# A nanobody against the sensor protein TorS

The target is TorS, the sensor of the TMAO reductase system, from Cognatishimia.

Target sequence, possibly a single domain: MLDHQKINQLRNDLGAEGFAEIVDIFYEEVEEVFGRIQNDGASGTDMHFLKGSGANVGFAAFSKTCQIAEHSLNEGAQADLDAVRSSFYQSKQAFVAEFLEDQS

Starting nanobody, numbered sequentially rather than by an antibody scheme: EVQLVESGGGLVQPGGSLRLSCTTSTSVSKLLAAGWYRQAPGKQRELVASIRRRGRKNYADSMKGRFTISRDNARNTVFLEMNNLTTEDTAVYYCNAERFSAYSGTPEYWGQGTQVTVSS

The predicted pose of the binder on its target:
Amino acid sequence: MLDHQKINQLRNDLGAEGFAEIVDIFYEEVEEVFGRIQNDGASGTDMHFLKGSGANVGFAAFSKTCQIAEHSLNEGAQADLDAVRSSFYQSKQAFVAEFLEDQS
Amino acid sequence: EVQLVESGGGLVQPGGSLRLSCTTSTSVSKLLAAGWYRQAPGKQRELVASIRRRGRKNYADSMKGRFTISRDNARNTVFLEMNNLTTEDTAVYYCNAERFSAYSGTPEYWGQGTQVTVSS
């Protein structure tokens, strides 16, 4: 679900405060996309953005789900947007439990 | 793409005060950090003050106690309050911002600068 090596590297590189700040921004960026696609529908570009964003912060399962959705949309098919949202919130819950409760 | 527009510079007497403003084209809440740098003639650009997304402030040692950085998220504005100014504070003051995106990294943005001149 999570790329632990990537996340630990980011925490080490940025410190606890810097890491928490980029995660806050990542969450906001994803929620903004979710809000827009709820109203306007999703594009392959939206999923590409979410895929890359997730990979970069270590949300590996979310990134993979976005990659599948991206491929479906680029082929002119419908994407499973409920799976995309569900994967994000499941990853967020796991992330809080595994990383943000440990401030050292 | 973030545009930064400074205002509030000008001529002030020694001992006087100025408030610089930096208005951002995106929400201030999306910035990882924002701050002020200055450059006097013949000198390198130096940090004056910065404020991080979660509110931690950092000041260059020579500015502590005289300068205060703050932000107003509702107005997308970062402020620098400058008090007890001396002629050595004469410089162009630049707004700087770091916008983090998980997709693209942390590009930096700079304003055009505003002149502060401290003179009798």
């Amino acid at each position: 679900m999570l790329d632990h090596q990537k996340i630990n590297q980011l925490r080490n590189d940025l410190g606890a405060e810097g890491f928490a700040e980029i995660v806050d921004i990542f969450y906001e960026e994803v929620e903004e996309v979710f809000g827009r696609i709820q109203n306007d529908g999703a594009s392959g570009t939206d999923m590409h953005f979410l895929k890359g964003s997730g990979a970069n912060v270590g949300f590996a399962a979310f990134s993979k789900t976005c990659q599948i959705a991206e491929h479906s949309l680029n082929e002119g098919a419908q994407a499973d947007l409920d799976a995309v949202r569900s994967s994000f919130y499941q990853s967020k819950q796991a992330f809080v439990a595994e990383f943000l409760e440990d401030q050292s | 793409e973030v545009q930064l527009v400074e205002s509030g510079g000008g001529l002030v007497q020694p001992g006087g005060s100025l408030r610089l403003s930096c208005t951002t084209s995106t929400s201030v809440s999306k910035l990882l950090a924002a701050g002020w740098y200055r450059q006097a003639p013949g000198k390198q650009r130096e940090l004056v003050a910065s404020i991080r997304r979660r509110g931690r402030k950092n000041y260059a040692d020579s500015m502590k106690g005289r300068f205060t950085i703050s932000r107003d998220n509702a107005r997308n504005t970062v402020f620098l309050e400058m008090n007890n100014l001396t002629t050595e504070d004469t410089a162009v003051y630049y707004c700087n911002a770091e916008r983090f995106s998980a997709y693209s990294g942390t590009p930096e943005y700079w304003g055009q600068g505003t002149q502060v001149t401290v003179s009798s």

All structures here are computer models, and every effect on binding is predicted from them rather than measured.

Trial 1. L32K changes the nanobody's Leu32, in CDR1, which rests against the target's Glu21 and Ile25. The variant is predicted to bind much worse and has no reliable pose. Although lysine could pair with a glutamate, its charge probably suits the nonpolar surface of Ile25 poorly.

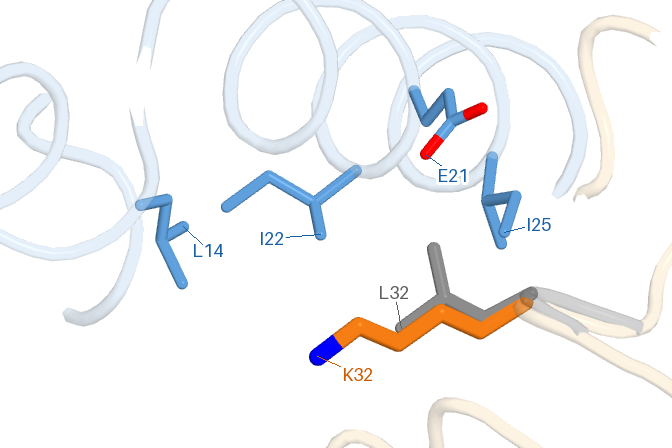
L32K (old side chain gray, new orange) is overlaid on the earlier pose near target Leu14, Glu21, Ile22 and Ile25 (blue). The close-ups each come from a single predicted structure, whose polar contacts are dashed; the text counts only contacts that most of the models share.

Trial 2. Y103S replaces a CDR3 tyrosine that lies against the target's His48, Phe49 and Gly52, hydrogen-bonds to His48, and makes backbone hydrogen bonds with Ser53 and Asn56. Predicted binding is much worse, and the model cannot place the nanobody with confidence. Serine keeps a hydroxyl, but probably lacks the reach and breadth to cover this patch.

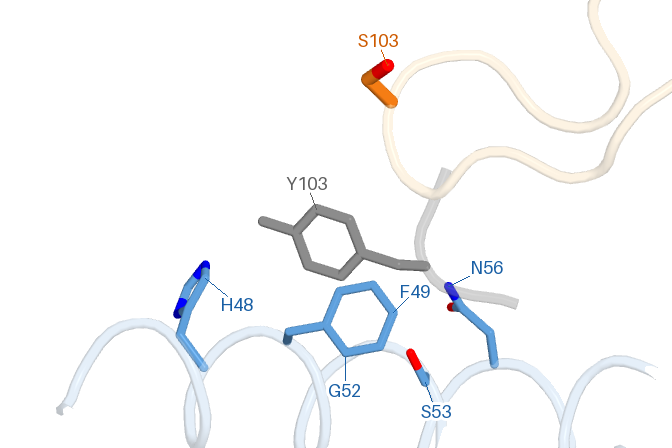
Y103S is overlaid on the earlier pose beside target His48, Phe49 and Gly52.

Trial 3. F100I alters the CDR3 phenylalanine that covers the target's Ile22 and Ile25. This design is predicted to bind far worse, with no dependable pose. Both side chains are hydrophobic, so the patch seems to need the size or flat shape of the ring.

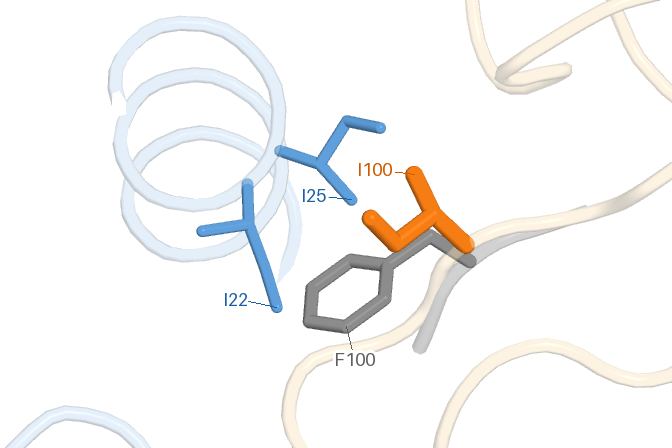
F100I is shown with target Ile22 and Ile25.

Trial 4. R52K and R53N change neighbors in CDR2. Arg52 forms a salt bridge with the target's Glu21, while Arg53 lies along Glu21, Asp24 and Ile25 and pairs with Asp24 and Glu28. The pair is predicted to bind much worse, and its placement is uncertain. Losing a positive charge beside this acidic helix could be costly, as could shortening residue 52.

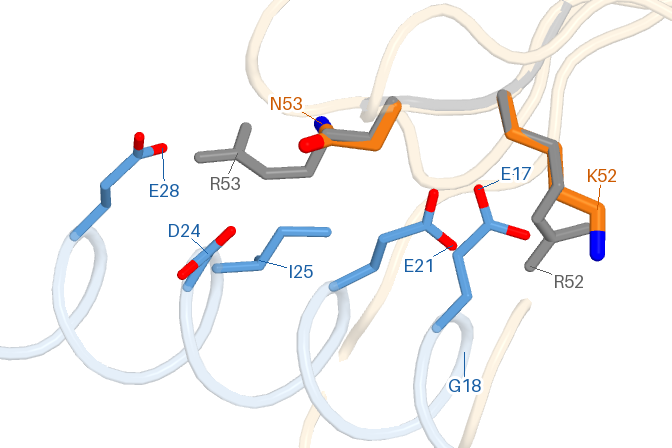
R52K and R53N are overlaid on the earlier pose near target Glu21, Asp24 and Glu28.

Trial 5. R53K and R54Y change the same Arg53 and the adjacent Arg54, which touches the target's Ala20 and Glu21 and forms a salt bridge with Asp24. The result is predicted to bind better and becomes the running best. Lys53 stays against Glu21 and Ile25, without the arginine's salt bridges. Tyr54 spreads over Ala20, Glu21 and Asp24, keeps a backbone hydrogen bond with Glu21, and hydrogen-bonds to Asp24 and the backbone of Ala20. The nanobody's Leu32 also reaches Ile22, and its Arg52 reaches Glu17. A closer fit may outweigh the lost charge pairs, though the two changes are not separated here.

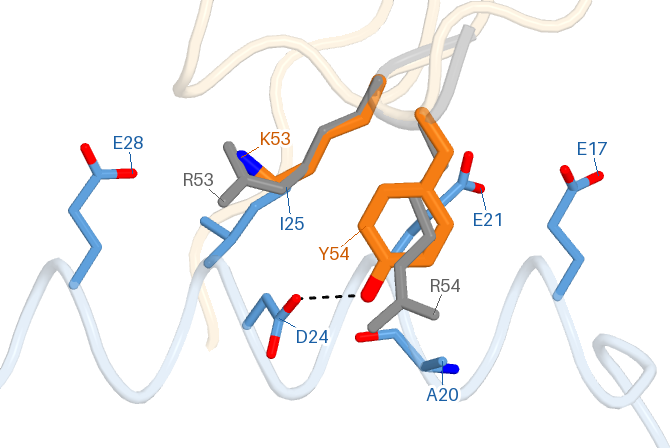
R53K and R54Y are shown with target Ala20, Glu21, Asp24 and Ile25.

Trial 6. L31F enlarges a CDR1 leucine that only grazes the target's Ile25, and F100M replaces the ring over Ile22 and Ile25. Together they are predicted to bind much worse than the running best, and no convincing pose emerges. Flexible methionine may be a poor substitute for the ring, or Phe31 may crowd the interface.

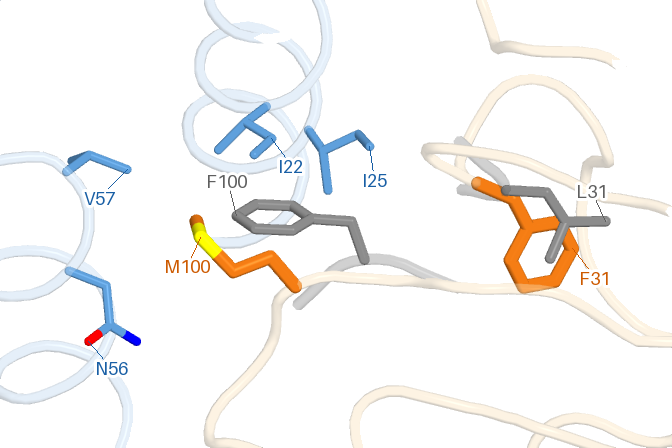
L31F and F100M are shown with target Ile22, Ile25, Asn56 and Val57.

Trial 7. R99K and S101R both fall in CDR3, where Arg99 brushes the target's Glu29 and Ser101 hydrogen-bonds to it. The design is predicted to bind better, so both changes join the running best. Lys99 has no lasting target contact, and Arg101 only skims Glu29. The nanobody's Leu32 settles against Ile25, while its Arg52 loses the salt bridge to Glu17. These contacts do not explain the gain, although extra positive charge near an acidic surface may help.

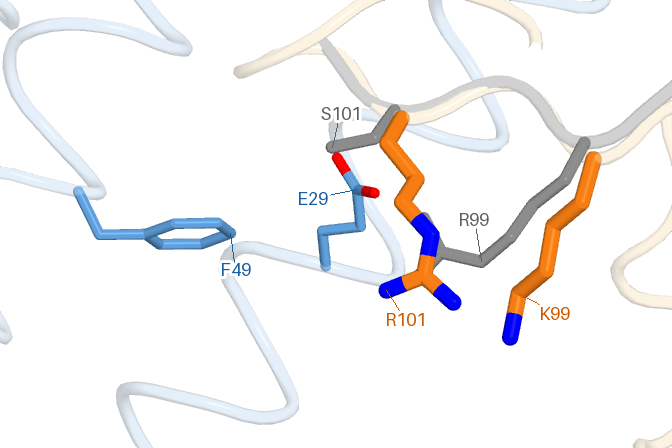
R99K and S101R are shown with target Glu29 and Phe49.

Trial 8. L32T shortens the leucine that now meets the target's Glu21, Ile22 and Ile25. Much worse binding is predicted. Thr32 makes only glancing contact with Glu21 and Ile25, suggesting that a small polar residue cannot fill this nonpolar space.

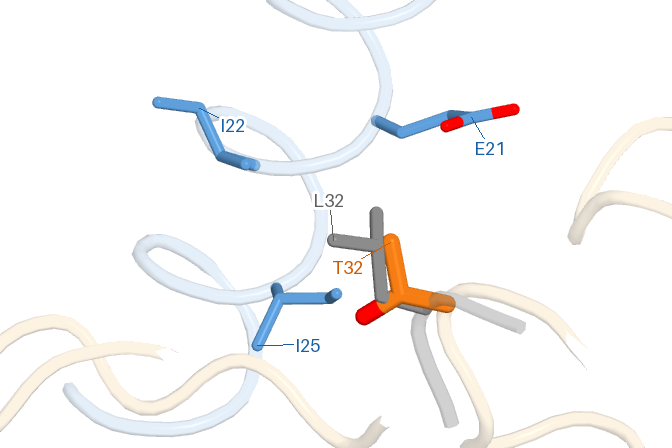
L32T is shown with target Glu21, Ile22 and Ile25.

Trial 9. R52N removes the arginine paired with the target's Glu21, and Y103T removes the ring against His48, Phe49 and Gly52. The variant is predicted to bind far worse and cannot be positioned reliably. The changes affect separate parts of the interface, and either the lost charge or the lost ring could be responsible.

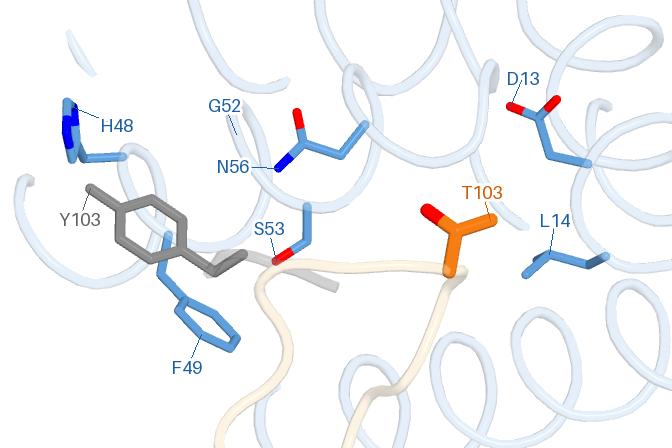
Y103T is overlaid on the earlier pose beside target His48, Phe49 and Gly52.

Trial 10. Y54S and Y103E replace the tyrosine over the target's Ala20, Glu21 and Asp24 and the one beside His48 and Phe49. Predicted binding becomes much worse. Ser54 touches and hydrogen-bonds to Glu21 alone, and Glu103 finds no stable partner. The nanobody shifts, gaining contacts with Leu10, Glu17 and Asn56, but its Leu32 and Phe100 leave Ile25 and its Ala102 leaves Phe26. The rings probably help hold the orientation, though their shares cannot be separated.

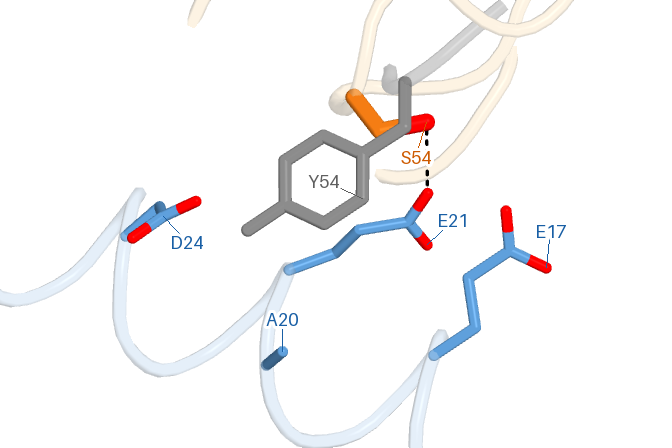
Y54S is shown with target Glu17, Ala20, Glu21 and Asp24.

Trial 11. P107T changes a CDR3 proline that has no persistent contact with the target. The variant is predicted to bind better and takes over as the running best. Thr107 also stays clear of the target, so contacts offer no explanation. Releasing proline's backbone constraint may let the loop sit more favorably.

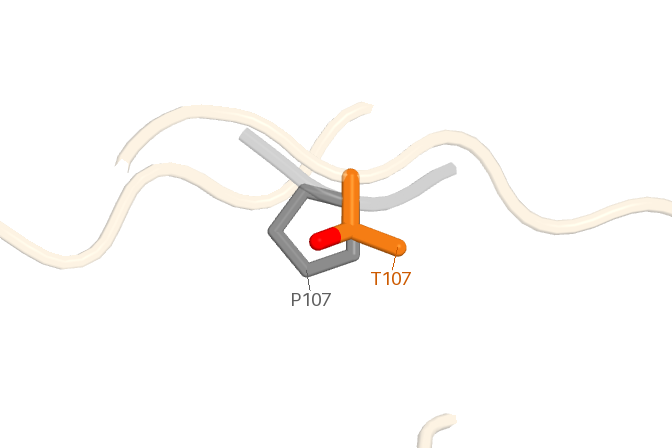
P107T is shown with no target residue near enough to draw.

Trial 12. R52T replaces an arginine that, in the running best, forms salt bridges with both Glu17 and Glu21 of the target. This change is predicted to make binding much worse. Thr52 offers only a hydrogen bond to Glu21. The nanobody's Arg56 picks up a salt bridge to that glutamate, while its Leu32 loses touch with it. A short neutral residue apparently cannot replace a long cation here, even when a neighbor steps in.

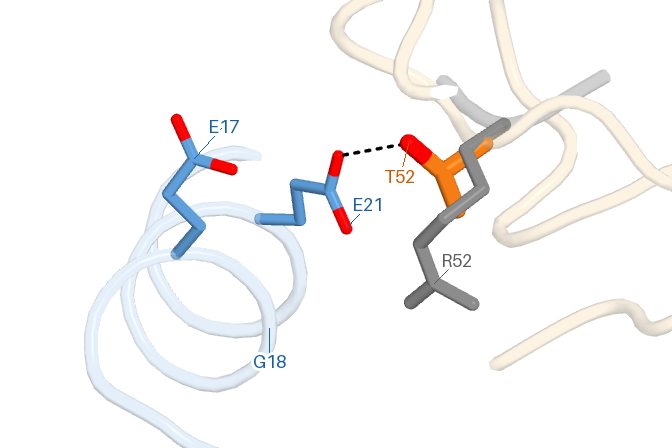
R52T is shown with target Glu17, Gly18 and Glu21.

Trial 13. A102K lengthens a CDR3 alanine that nestles against the target's Phe26 and Ser53 and makes backbone hydrogen bonds with Glu29 and Asn56. The design is predicted to bind much worse, with no trustworthy pose. The site probably has too little room for lysine, whose bulk could pull those backbone bonds apart.

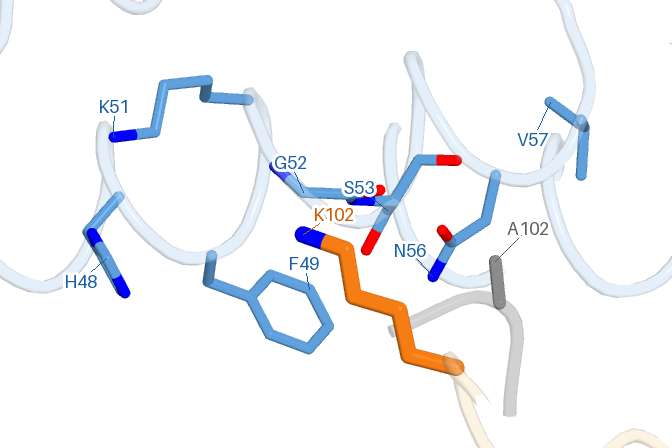
A102K is overlaid on the earlier pose near target Phe49, Gly52, Ser53 and Asn56.

Trial 14. L32H and F100V alter the two nanobody residues that share the target's Ile22 and Ile25. The combination is predicted to bind far worse, and the model settles on no clear pose. Histidine adds polarity and valine removes bulk, and either could spoil the hydrophobic fit.

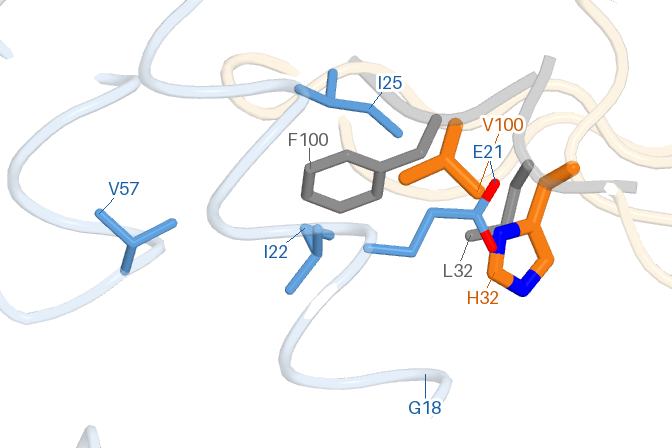
L32H and F100V are shown with target Glu21, Ile22 and Ile25.

Trial 15. K53R restores arginine where Lys53 lies along the target's Glu21 and Ile25 and now pairs with Glu28. F100Y adds a hydroxyl to the ring over Ile22 and Ile25. Predicted binding is about the same, and the running best stands. Both new residues keep their predecessors' contacts, suggesting that either long cation serves at 53 and either six-membered ring at 100.

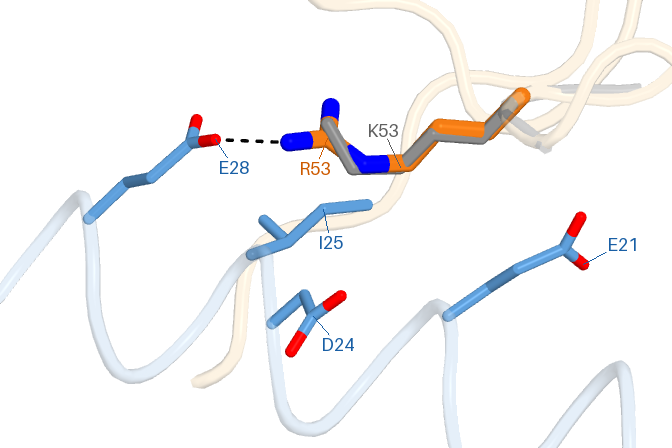
K53R is shown with target Glu21, Asp24, Ile25 and Glu28.

Trial 16. R52N and F100I remove the arginine paired with the target's Glu17 and Glu21 and the ring covering Ile22 and Ile25. The variant is predicted to bind much worse and lacks a credible pose. F100I had this effect alone in trial 3, so the contribution of Asn52 is unknown.

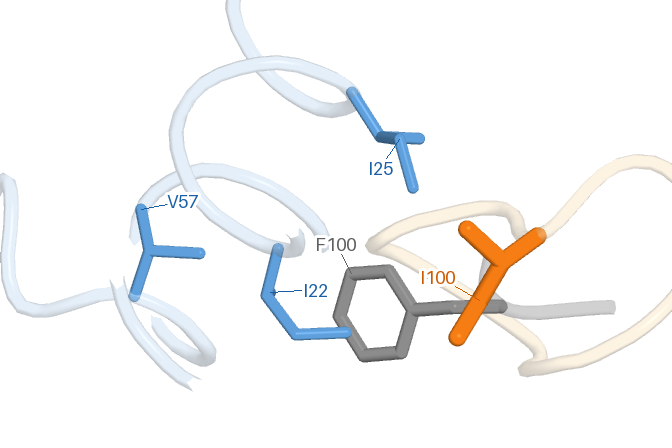
F100I is shown with target Ile22, Ile25 and Val57.

Trial 17. A102N puts an amide in place of the methyl group against the target's Phe26 and Ser53. The prediction is for much worse binding, again without a reliable placement. Asparagine is neutral and shorter than lysine, so the shared result points to limited room or a poor match for polar groups.

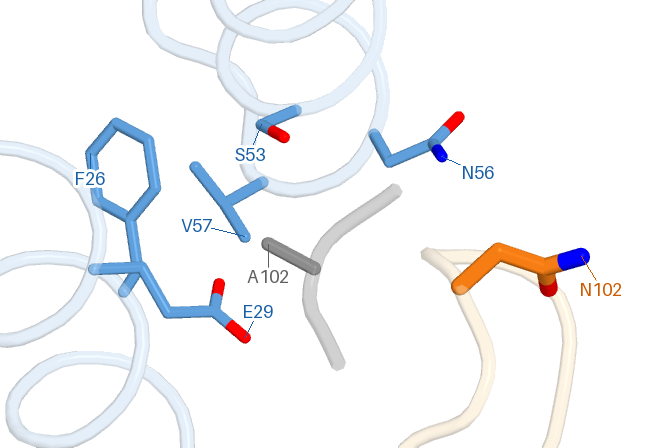
A102N is overlaid on the earlier pose near target Phe26, Glu29, Ser53 and Asn56.

Trial 18. K30R changes the CDR1 lysine that forms a salt bridge with the target's Glu32. The design is predicted to bind about equally well, and Lys30 stays. Arg30 keeps that bridge and also touches and pairs with Glu28. The extra pairing may be too exposed to solvent to add much.

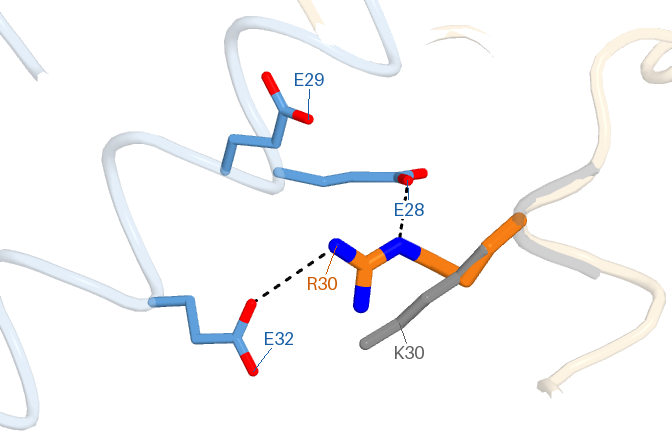
K30R is shown with target Glu28, Glu29 and Glu32.

Trial 19. L32V and F100H change the leucine against the target's Glu21, Ile22 and Ile25 and the phenylalanine over the same isoleucines. This pair is predicted to bind much worse. Val32 scarcely reaches its partners, although His100 still meets both isoleucines. The nanobody's Tyr54 loses its backbone hydrogen bond with Glu21 and its packing against Asp24. A shorter side chain, a more polar ring, or both may loosen the fit as far as CDR2.

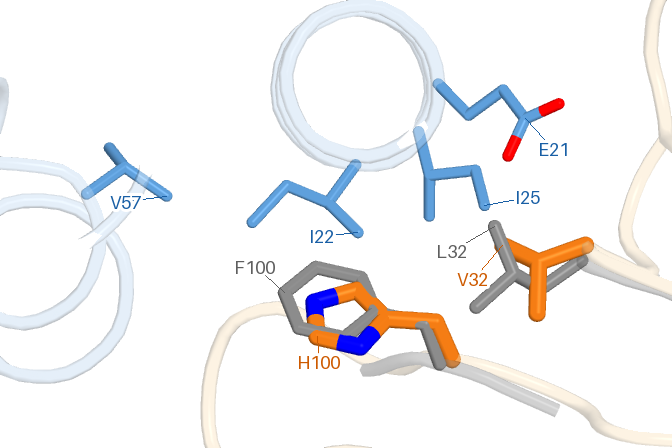
L32V and F100H are shown with target Glu21, Ile22, Ile25 and Val57.

The best design overall comes from trial 11 and carries R53K, R54Y, R99K, S101R and P107T. It is predicted to bind much better than the starting nanobody, and its interface is modelled with confidence.

Final sequence: EVQLVESGGGLVQPGGSLRLSCTTSTSVSKLLAAGWYRQAPGKQRELVASIRKYGRKNYADSMKGRFTISRDNARNTVFLEMNNLTTEDTAVYYCNAEKFRAYSGTTEYWGQGTQVTVSS

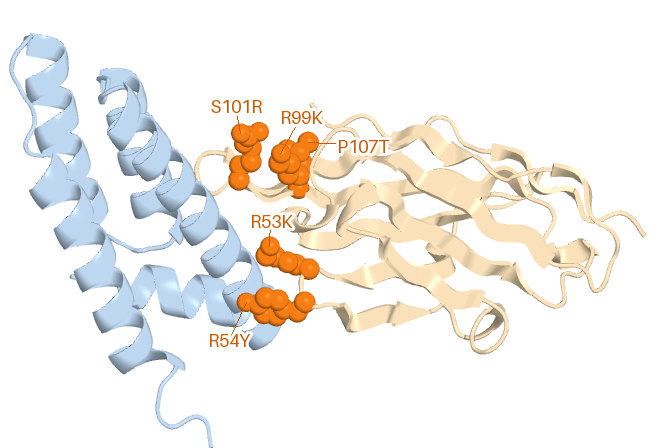
The final complex shows the target in pale blue, the nanobody in pale orange and the changed side chains as orange spheres.

On this helical surface of TorS, the predictions favor hydrophobic cover for Ile22 and Ile25, supplied by the nanobody's Leu32 and by phenylalanine or tyrosine at 100. They also favor a small residue at nanobody position 102, where alanine fits against the target's Phe26 and Ser53, and a broad ring at 103, where tyrosine meets His48, Phe49 and Gly52.

Along the target's acidic helix, the models favor the nanobody's Arg52 facing Glu17 and Glu21, with Arg56 also pairing with Glu17. Lysine or arginine appears to serve at 53 and 30, facing Glu28 and Glu32 respectively. Not every acidic group seems to need a cation, since the nanobody's Tyr54 meets Asp24 through packing and hydrogen bonding. Its Lys99, Arg101 and Thr107 accompany predicted gains with little or no direct contact.

The predictions argue against shorter or charged residues at nanobody position 32, short neutral ones at 52, larger polar ones at 102, and giving up the six-membered ring at 100 or 103.